Side-chain replacements in a minibinder against a bacterial HTH tetR-type domain-containing protein

The target, an HTH tetR-type domain-containing protein, has the sequence: MARSKEFDENEVLLKAMRLFWEQGYEKTSLQDLVEHMGVHRRSLYDTFGDKHTLYLKTMEKYARITNAAIKTEVQRGRTALESIRLIFDYLIETNGDQPIGCFFVNSATELAYRDPEVSKLTSELFGNEEQLLTELIQQGQQAGDISPGLDPRLLASSLHATMLGIRVMRRTSTDKQKLHQIAEVSMEMLKPS

The starting binder is: RLDFEELRGYSAEQLRRIASSLIELFAAMTGDDEGAEEAEAELEDLDPDQLIRAIQRIQDALQ

The predicted pose of the binder on its target:
Amino acid sequence: MARSKEFDENEVLLKAMRLFWEQGYEKTSLQDLVEHMGVHRRSLYDTFGDKHTLYLKTMEKYARITNAAIKTEVQRGRTALESIRLIFDYLIETNGDQPIGCFFVNSATELAYRDPEVSKLTSELFGNEEQLLTELIQQGQQAGDISPGLDPRLLASSLHATMLGIRVMRRTSTDKQKLHQIAEVSMEMLKPS
Amino acid sequence: RLDFEELRGYSAEQLRRIASSLIELFAAMTGDDEGAEEAEAELEDLDPDQLIRAIQRIQDALQ
Repeated sequence: MARSKEFDENEVLLKAMRLFWEQGYEKTSLQDLVEHMGVHRRSLYDTFGDKHTLYLKTMEKYARITNAAIKTEVQRGRTALESIRLIFDYLIETNGDQPIGCFFVNSATELAYRDPEVSKLTSELFGNEEQLLTELIQQGQQAGDISPGLDPRLLASSLHATMLGIRVMRRTSTDKQKLHQIAEVSMEMLKPS
Repeated sequence: RLDFEELRGYSAEQLRRIASSLIELFAAMTGDDEGAEEAEAELEDLDPDQLIRAIQRIQDALQ
């Protein structure tokens, strides 16, 4: 007889994501997950498979949420320059003052060197972010809001590296005012003379 | 969280793009892809005031 589900799969997935985000993949046991999520171990297996498959599903959920959130910030911008500022603001301000950093940056540093599926997911998210920045910079150059003098792909790569650095620095409880100042300095090269 | 005065400054096209991105974010967070598809389809019929109200409702639901 098949066992009935007694939980919301989306809610449980988000709880697992938070635990992996806070503790990392290797340090999080199945028992930790069972206790944190409030489900039976068998229900976890039946719904999500093993710990690794669950972890990949949490990464996919994070990527979907993050991509949508960044897109929302971009749509708020009235110029390309404003949209890029809003992306920085999102990355600095998300999750309040909790010093847990970025789930995908944490995942990349822990696992990507030896886990092809983690490497693929992290490369896809970061690649999409860099491409979005390239497109925004191109639009700003065409509109006259961003300096036309440099290759938009190189500018995007430079800004994206700073965004990754900011995500790492958020693990160390760095003052958010400092992170906003770093973003401002990084964006200076975009401004028209 | 965009407030009413900020939203008044956007064109209908911009408001539809903002609403669509918020619907996608809500679907990503809740898993309700079917509700999102229906909501997105209805955006084309909304005037700017209706779009502003829809955006505010989605923002409240995301809190």

All structures, and all gains, losses and neutral effects described here, are computed rather than measured.

1. The first step replaces G with E at binder position 9, Y with Q at 10 and M with W at 29. In the starting parent, G9 grazes target R78, Y10 lies against target R76 and R78 and hydrogen-bonds to the R76 backbone, and M29 contacts target N10 and I65. The set is predicted to be roughly affinity-neutral and is not kept. E9 gains a salt bridge to target R78 and W29 reaches target L14 and K61, perhaps offsetting the lost tyrosine contacts and lost polar links to target K71, T72 and Q75.

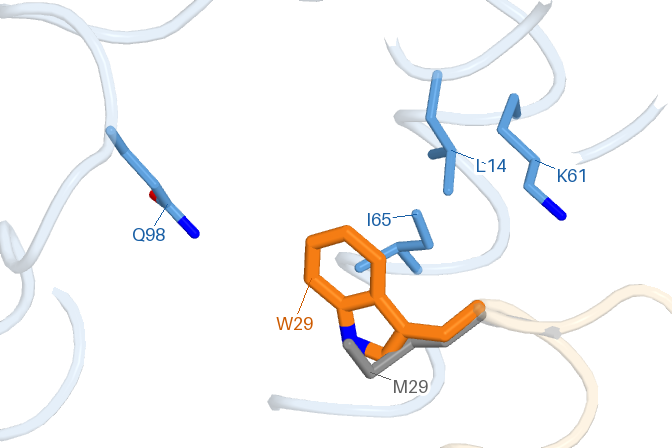
M to W at position 29 near target L14, K61 and I65, with the old side chain gray, the new orange and target residues blue. Dashes in these pictures mark polar contacts in a single prediction; the text goes by what most predictions agree on, which may be fewer bonds.

2. The replacements are L to F at position 2, E to I at 6 and A to G at 27. L2 rests on target R76, E6 makes a backbone hydrogen bond with target R78, and A27 grazes target R64. Where these are made, predicted affinity falls. F2 spreads over target T72, Q75 and R76, but position 6 loses its bond and binder R17 leaves target Q75, suggesting that the added packing displaces more useful contacts.

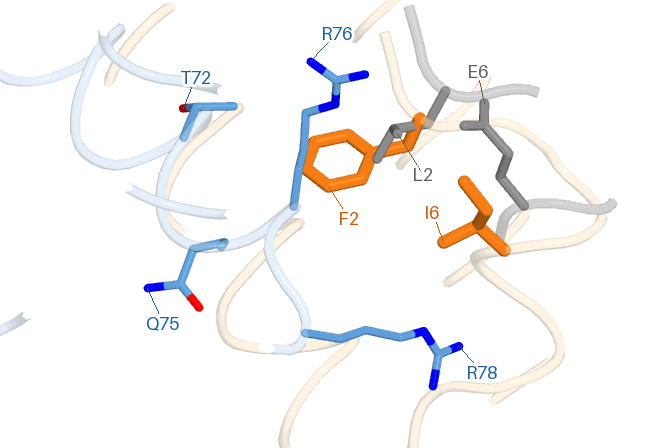
L to F at position 2 and E to I at 6, with target T72, Q75, R76 and R78.

3. This step makes I to M at position 18, S to F at 21 and M to V at 29. I18 touches target Q75, S21 lies against target K71 and T72, hydrogen-bonding to the latter, and M29 meets target N10 and I65. The modeled complex suggests much looser binding than the parent's. F21 contacts target K71, T72 and Q75, while binder E24 switches its salt bridge from target K71 to R64. The ring may be too bulky here.

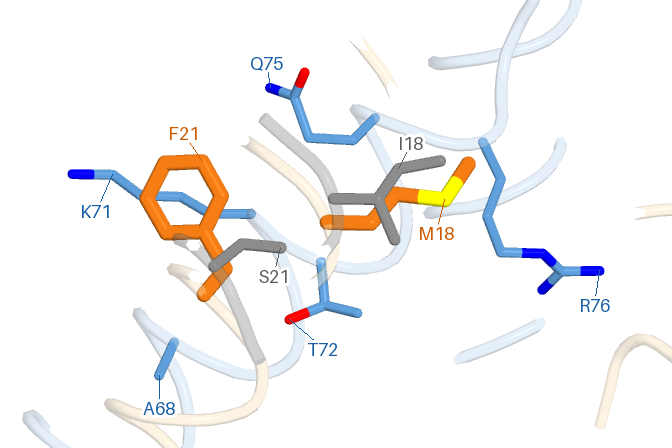
S to F at position 21 and I to M at 18, with target K71, T72, Q75 and R76.

4. Next come L to D at position 2, G to H at 9 and L to M at 25. L2 rests on target R76, G9 grazes target R78, and L25 covers target A68 and A69. Predicted target engagement is reduced. M25 still covers both alanines, but D2 has no stable contact and binder S21 loses its backbone bond with target T72; either loss could contribute.

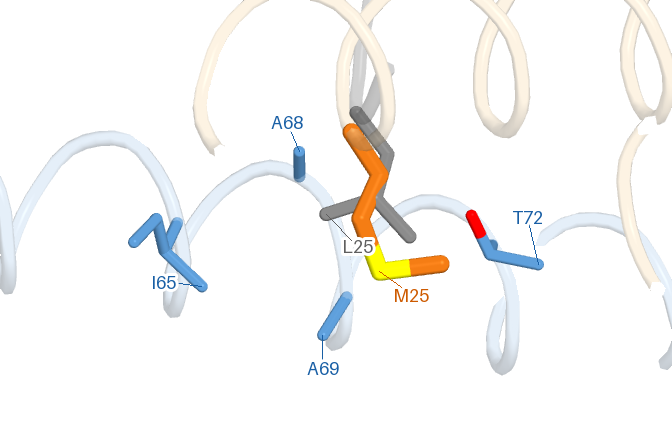
L to M at position 25, with target I65, A68, A69 and T72.

5. G to E at position 9 accompanies L to P at 22 and A to G at 27. L22 sits against target T72, whereas G9 and A27 only brush target R78 and R64, respectively. The predicted consequence is greatly weakened binding. The variant cannot be placed reliably, plausibly because proline and glycine destabilize the binder's second helix, which supplies most contacts.

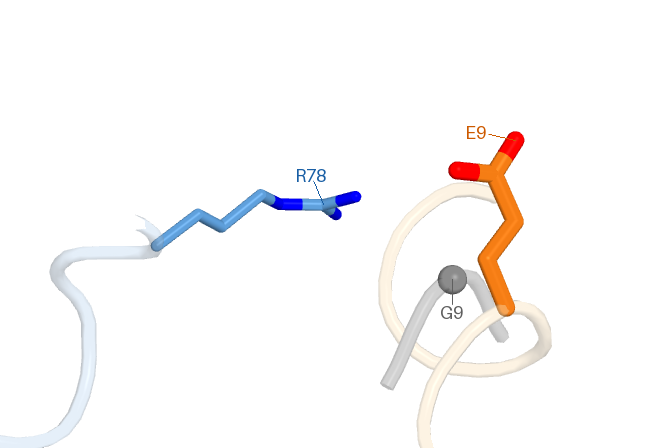
G to E at position 9 near target R78, with the variant superimposed on the parent's pose.

6. The replacements are L to A at position 22, L to Q at 25 and G to R at 31. The leucines cover target T72, A68 and A69, and G31 skims target N10 and K61. The prediction marks this set as strongly affinity-reducing. No dependable binding mode emerges; removing both leucines probably strips hydrophobic surface from the middle of the interface.

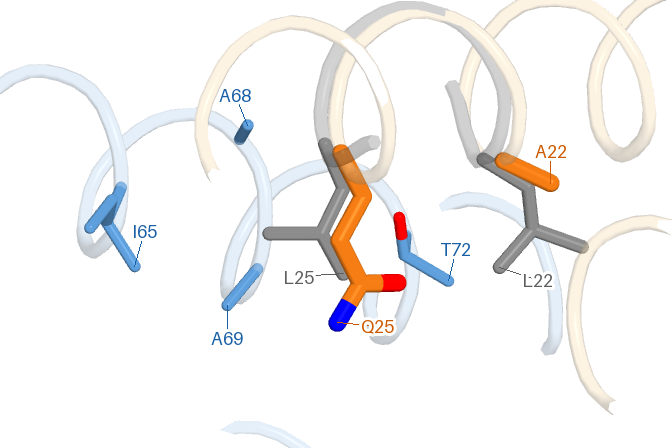
L to Q at position 25 and L to A at 22, superimposed on the parent's pose, with target A68, A69 and T72.

7. This step makes E to D at position 6, I to V at 18 and D to H at 33. E6 bonds with target R78, I18 touches target Q75, and D33 forms a salt bridge with target R64. With these replacements, computed affinity drops sharply. The binder's placement is uncertain, so contacts offer no explanation, although losing the charge opposite target R64 may matter.

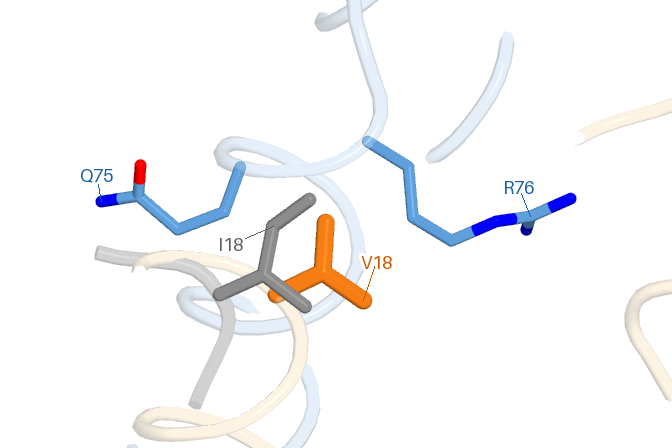
I to V at position 18, with target Q75 and R76.

8. Y to F at position 10 joins E to Q at 24 and A to I at 28. Y10 bonds to the backbone of target R76, E24 pairs with target K71, and A28 nestles against target K61, R64 and I65. Modeling suggests far looser binding. No trustworthy complex results; the missing hydroxyl, the missing charge and crowding at position 28 are all possible causes.

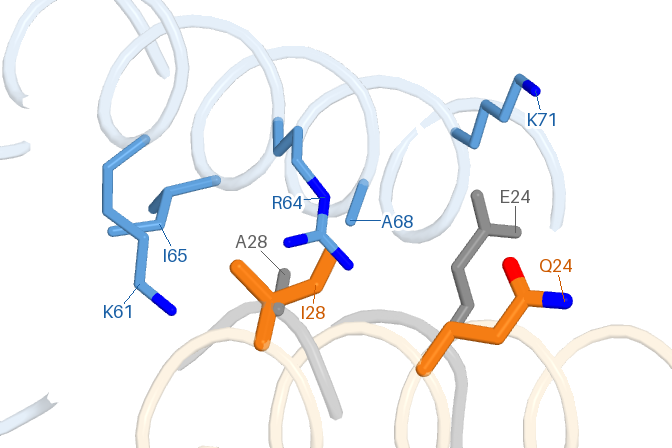
A to I at position 28 and E to Q at 24, with target K61, R64, I65 and K71.

9. The replacements are R to Y at position 17, L to F at 25 and A to V at 27. R17 hydrogen-bonds to target Q75, L25 covers target A68 and A69, and A27 brushes target R64. Expected engagement is greatly reduced relative to the parent. The model settles on no clear arrangement, perhaps because a rigid ring fits poorly over the alanines or tyrosine cannot reproduce arginine's bond.

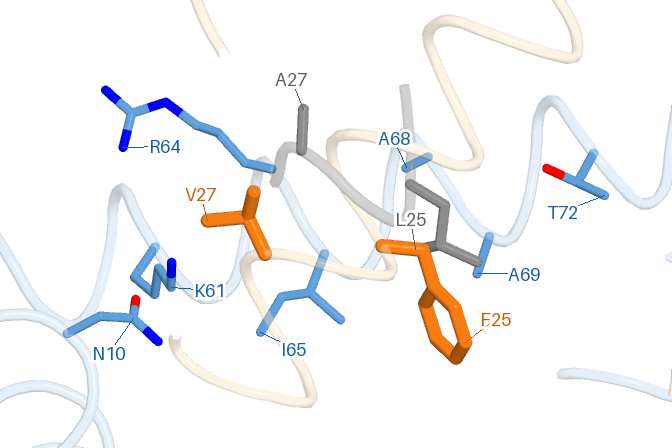
L to F at position 25 and A to V at 27, with target R64, I65, A68 and A69.

10. Next come D to T at position 3, I to M at 18 and S to A at 21. D3 has no stable target contact, I18 touches target Q75, and S21 meets target K71 and hydrogen-bonds to target T72. The predicted consequence is strengthened binding, and this variant becomes the parent. T3 stays free, M18 retains target Q75, and both A21 and binder L25 rest on target T72. Small, helix-favoring alanine may let the helices fit more closely despite the lost serine bonds. This would agree with step 3, where M18 accompanies a bulky F21, though neither step isolates the effect.

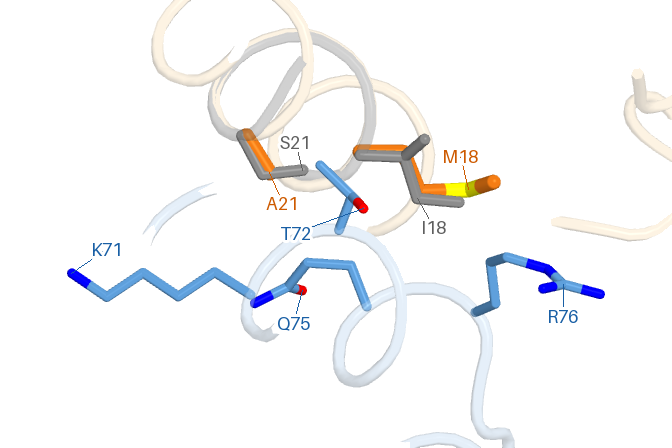
S to A at position 21 and I to M at 18, with target K71, T72, Q75 and R76.

11. This step makes S to P at position 11, M to V at 29 and D to G at 45. Only M29 steadily contacts the target, at N10 and I65. The set is predicted to be affinity-enhancing and is carried forward. V29 keeps both contacts, and binder Q14 gains hydrogen bonds to the backbone of target Q75 and G77. Proline may steady the loop leading into Q14's helix. Valine, also present in step 3, cannot be credited alone.

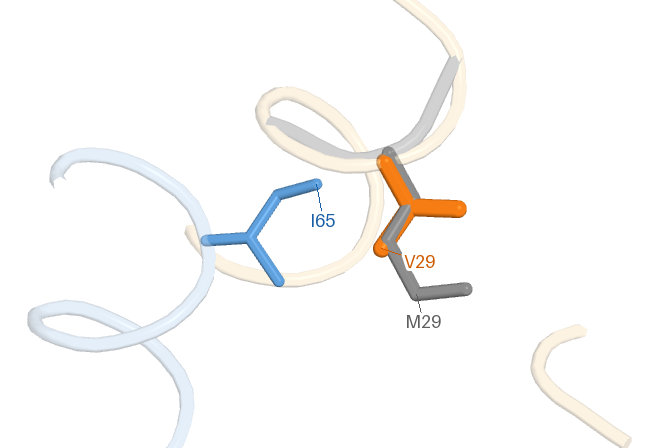
M to V at position 29, with target I65.

12. The replacements are L to F at position 7, E to P at 13 and A to E at 27. L7 and E13 lack stable target contacts, and A27 grazes target R64. Where these are made, modeled affinity declines. None of the new residues engages the target, but binder D33 loses its salt bridge to target R64, suggesting an indirect cost.

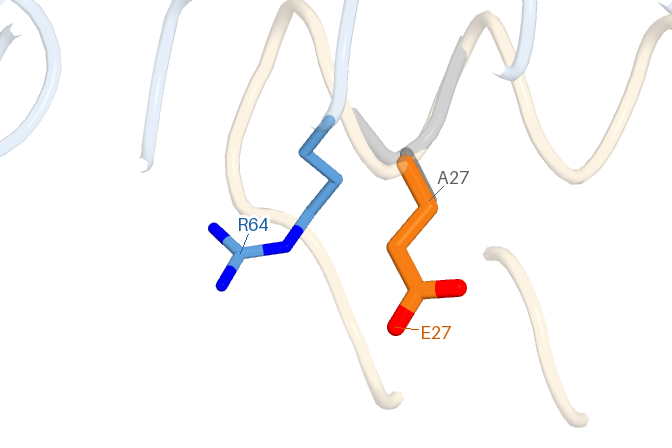
A to E at position 27, with target R64.

13. L to V at position 2 accompanies Q to R at 14 and V to L at 29. L2 touches target R76, Q14 bonds to target Q75 and G77, and V29 meets target N10 and I65. The modeled complex suggests looser binding. The new residues keep those contacts, but binder Y10 stops packing against target R76 and binder E24 loses its pairing with target K71, possibly reflecting a shifted fit.

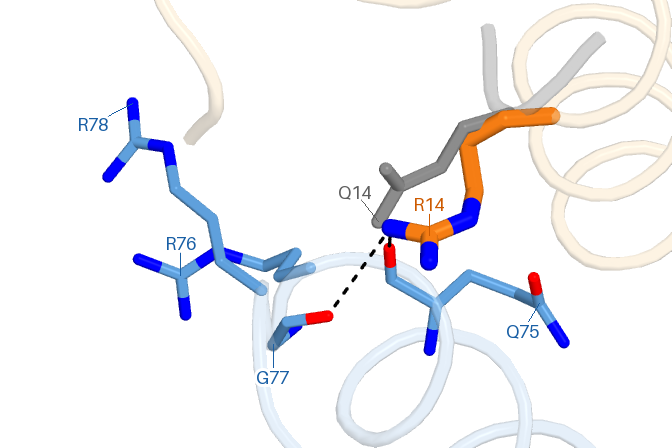
Q to R at position 14, with target Q75, R76, G77 and R78.

14. Next come G to T at position 9, L to K at 22 and P to E at 48. G9 skims target R78, L22 sits against target T72, and P48 has no lasting target contact. Predicted engagement is comparable to that of the parent, which is retained. T9 hydrogen-bonds to target R78 and binder A21 reaches target Q75, while K22 largely releases target T72. These changes may cancel.

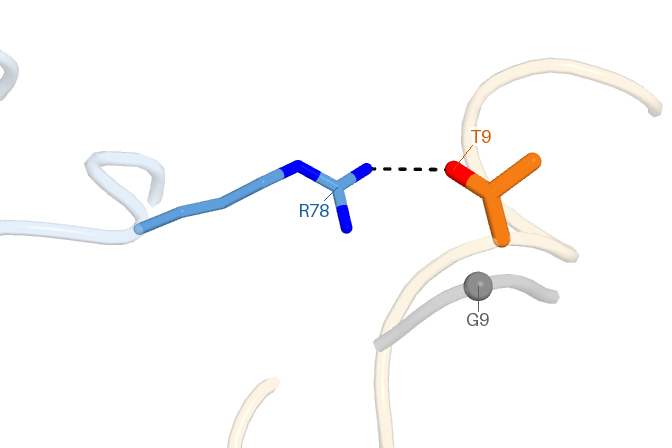
G to T at position 9, with target R78.

15. This step makes M to L at position 18, L to Y at 25 and D to E at 33. M18 touches target Q75, L25 covers target A68, A69 and T72, and D33 pairs with target R64. The computed consequence is much weaker binding. L18 and E33 preserve their contacts, whereas Y25 loses target T72. As in step 9, an aromatic ring may hold the helices apart.

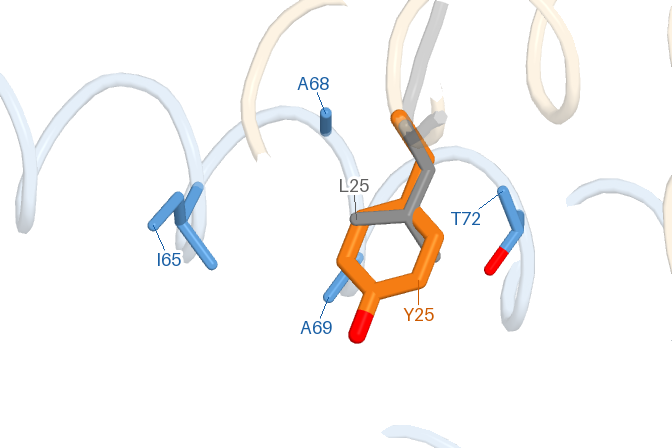
L to Y at position 25, with target I65, A68, A69 and T72.

16. The replacements are R to Y at position 17, E to Q at 24 and A to G at 27. R17 bonds to target Q75, E24 pairs with target K71, and A27 brushes target R64. The prediction classes the set as strongly affinity-reducing. Y17 touches target Q75 without a hydrogen bond, and Q24 merely grazes target A68. Lost polar links and a more flexible helix are plausible causes.

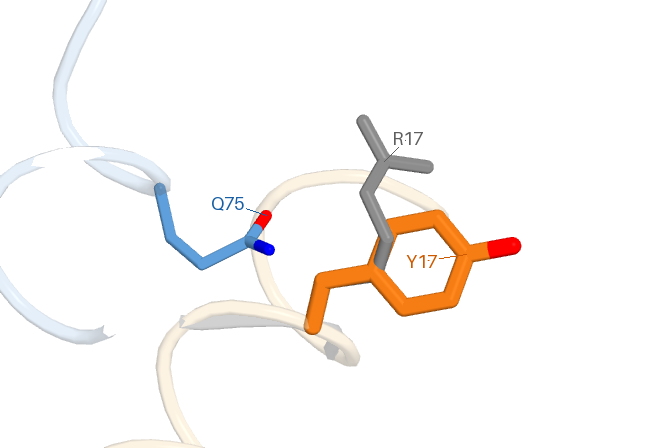
R to Y at position 17, with target Q75.

The best design by prediction is that of step 11, which carries T3, P11, M18, A21, V29 and G45 and has a confidently modeled interface: RLTFEELRGYPAEQLRRMASALIELFAAVTGDDEGAEEAEAELEGLDPDQLIRAIQRIQDALQ

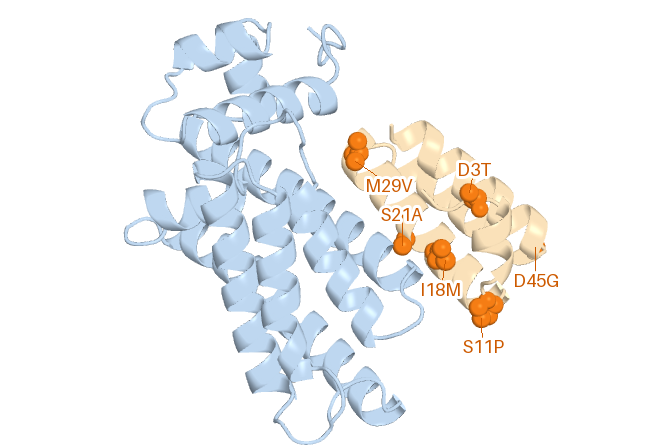
The final complex, with the target pale blue, the binder pale orange and side chains that differ from the start as orange spheres.

The predictions favor an intact binder helix laid along target K61 to Q75, with a compact, nonpolar center: alanine at positions 21 and 28, leucine at 25 over target A68, A69 and T72, and hydrophobic residues such as M18 and V29 against target Q75 and I65. Around this center they favor acidic E24 and D33 opposite target K71 and R64, and hydrogen-bond donors Y10, Q14 and R17 facing target Q75 to G77, with binder L2 resting on target R76. Position 9 appears tolerant, and position 22 can accept lysine. They disfavor aromatic rings at 17, 21 and 25, proline or glycine introduced into the contact helix, and removal of the acidic charges. Because replacements always come in groups, each of these preferences remains an inference.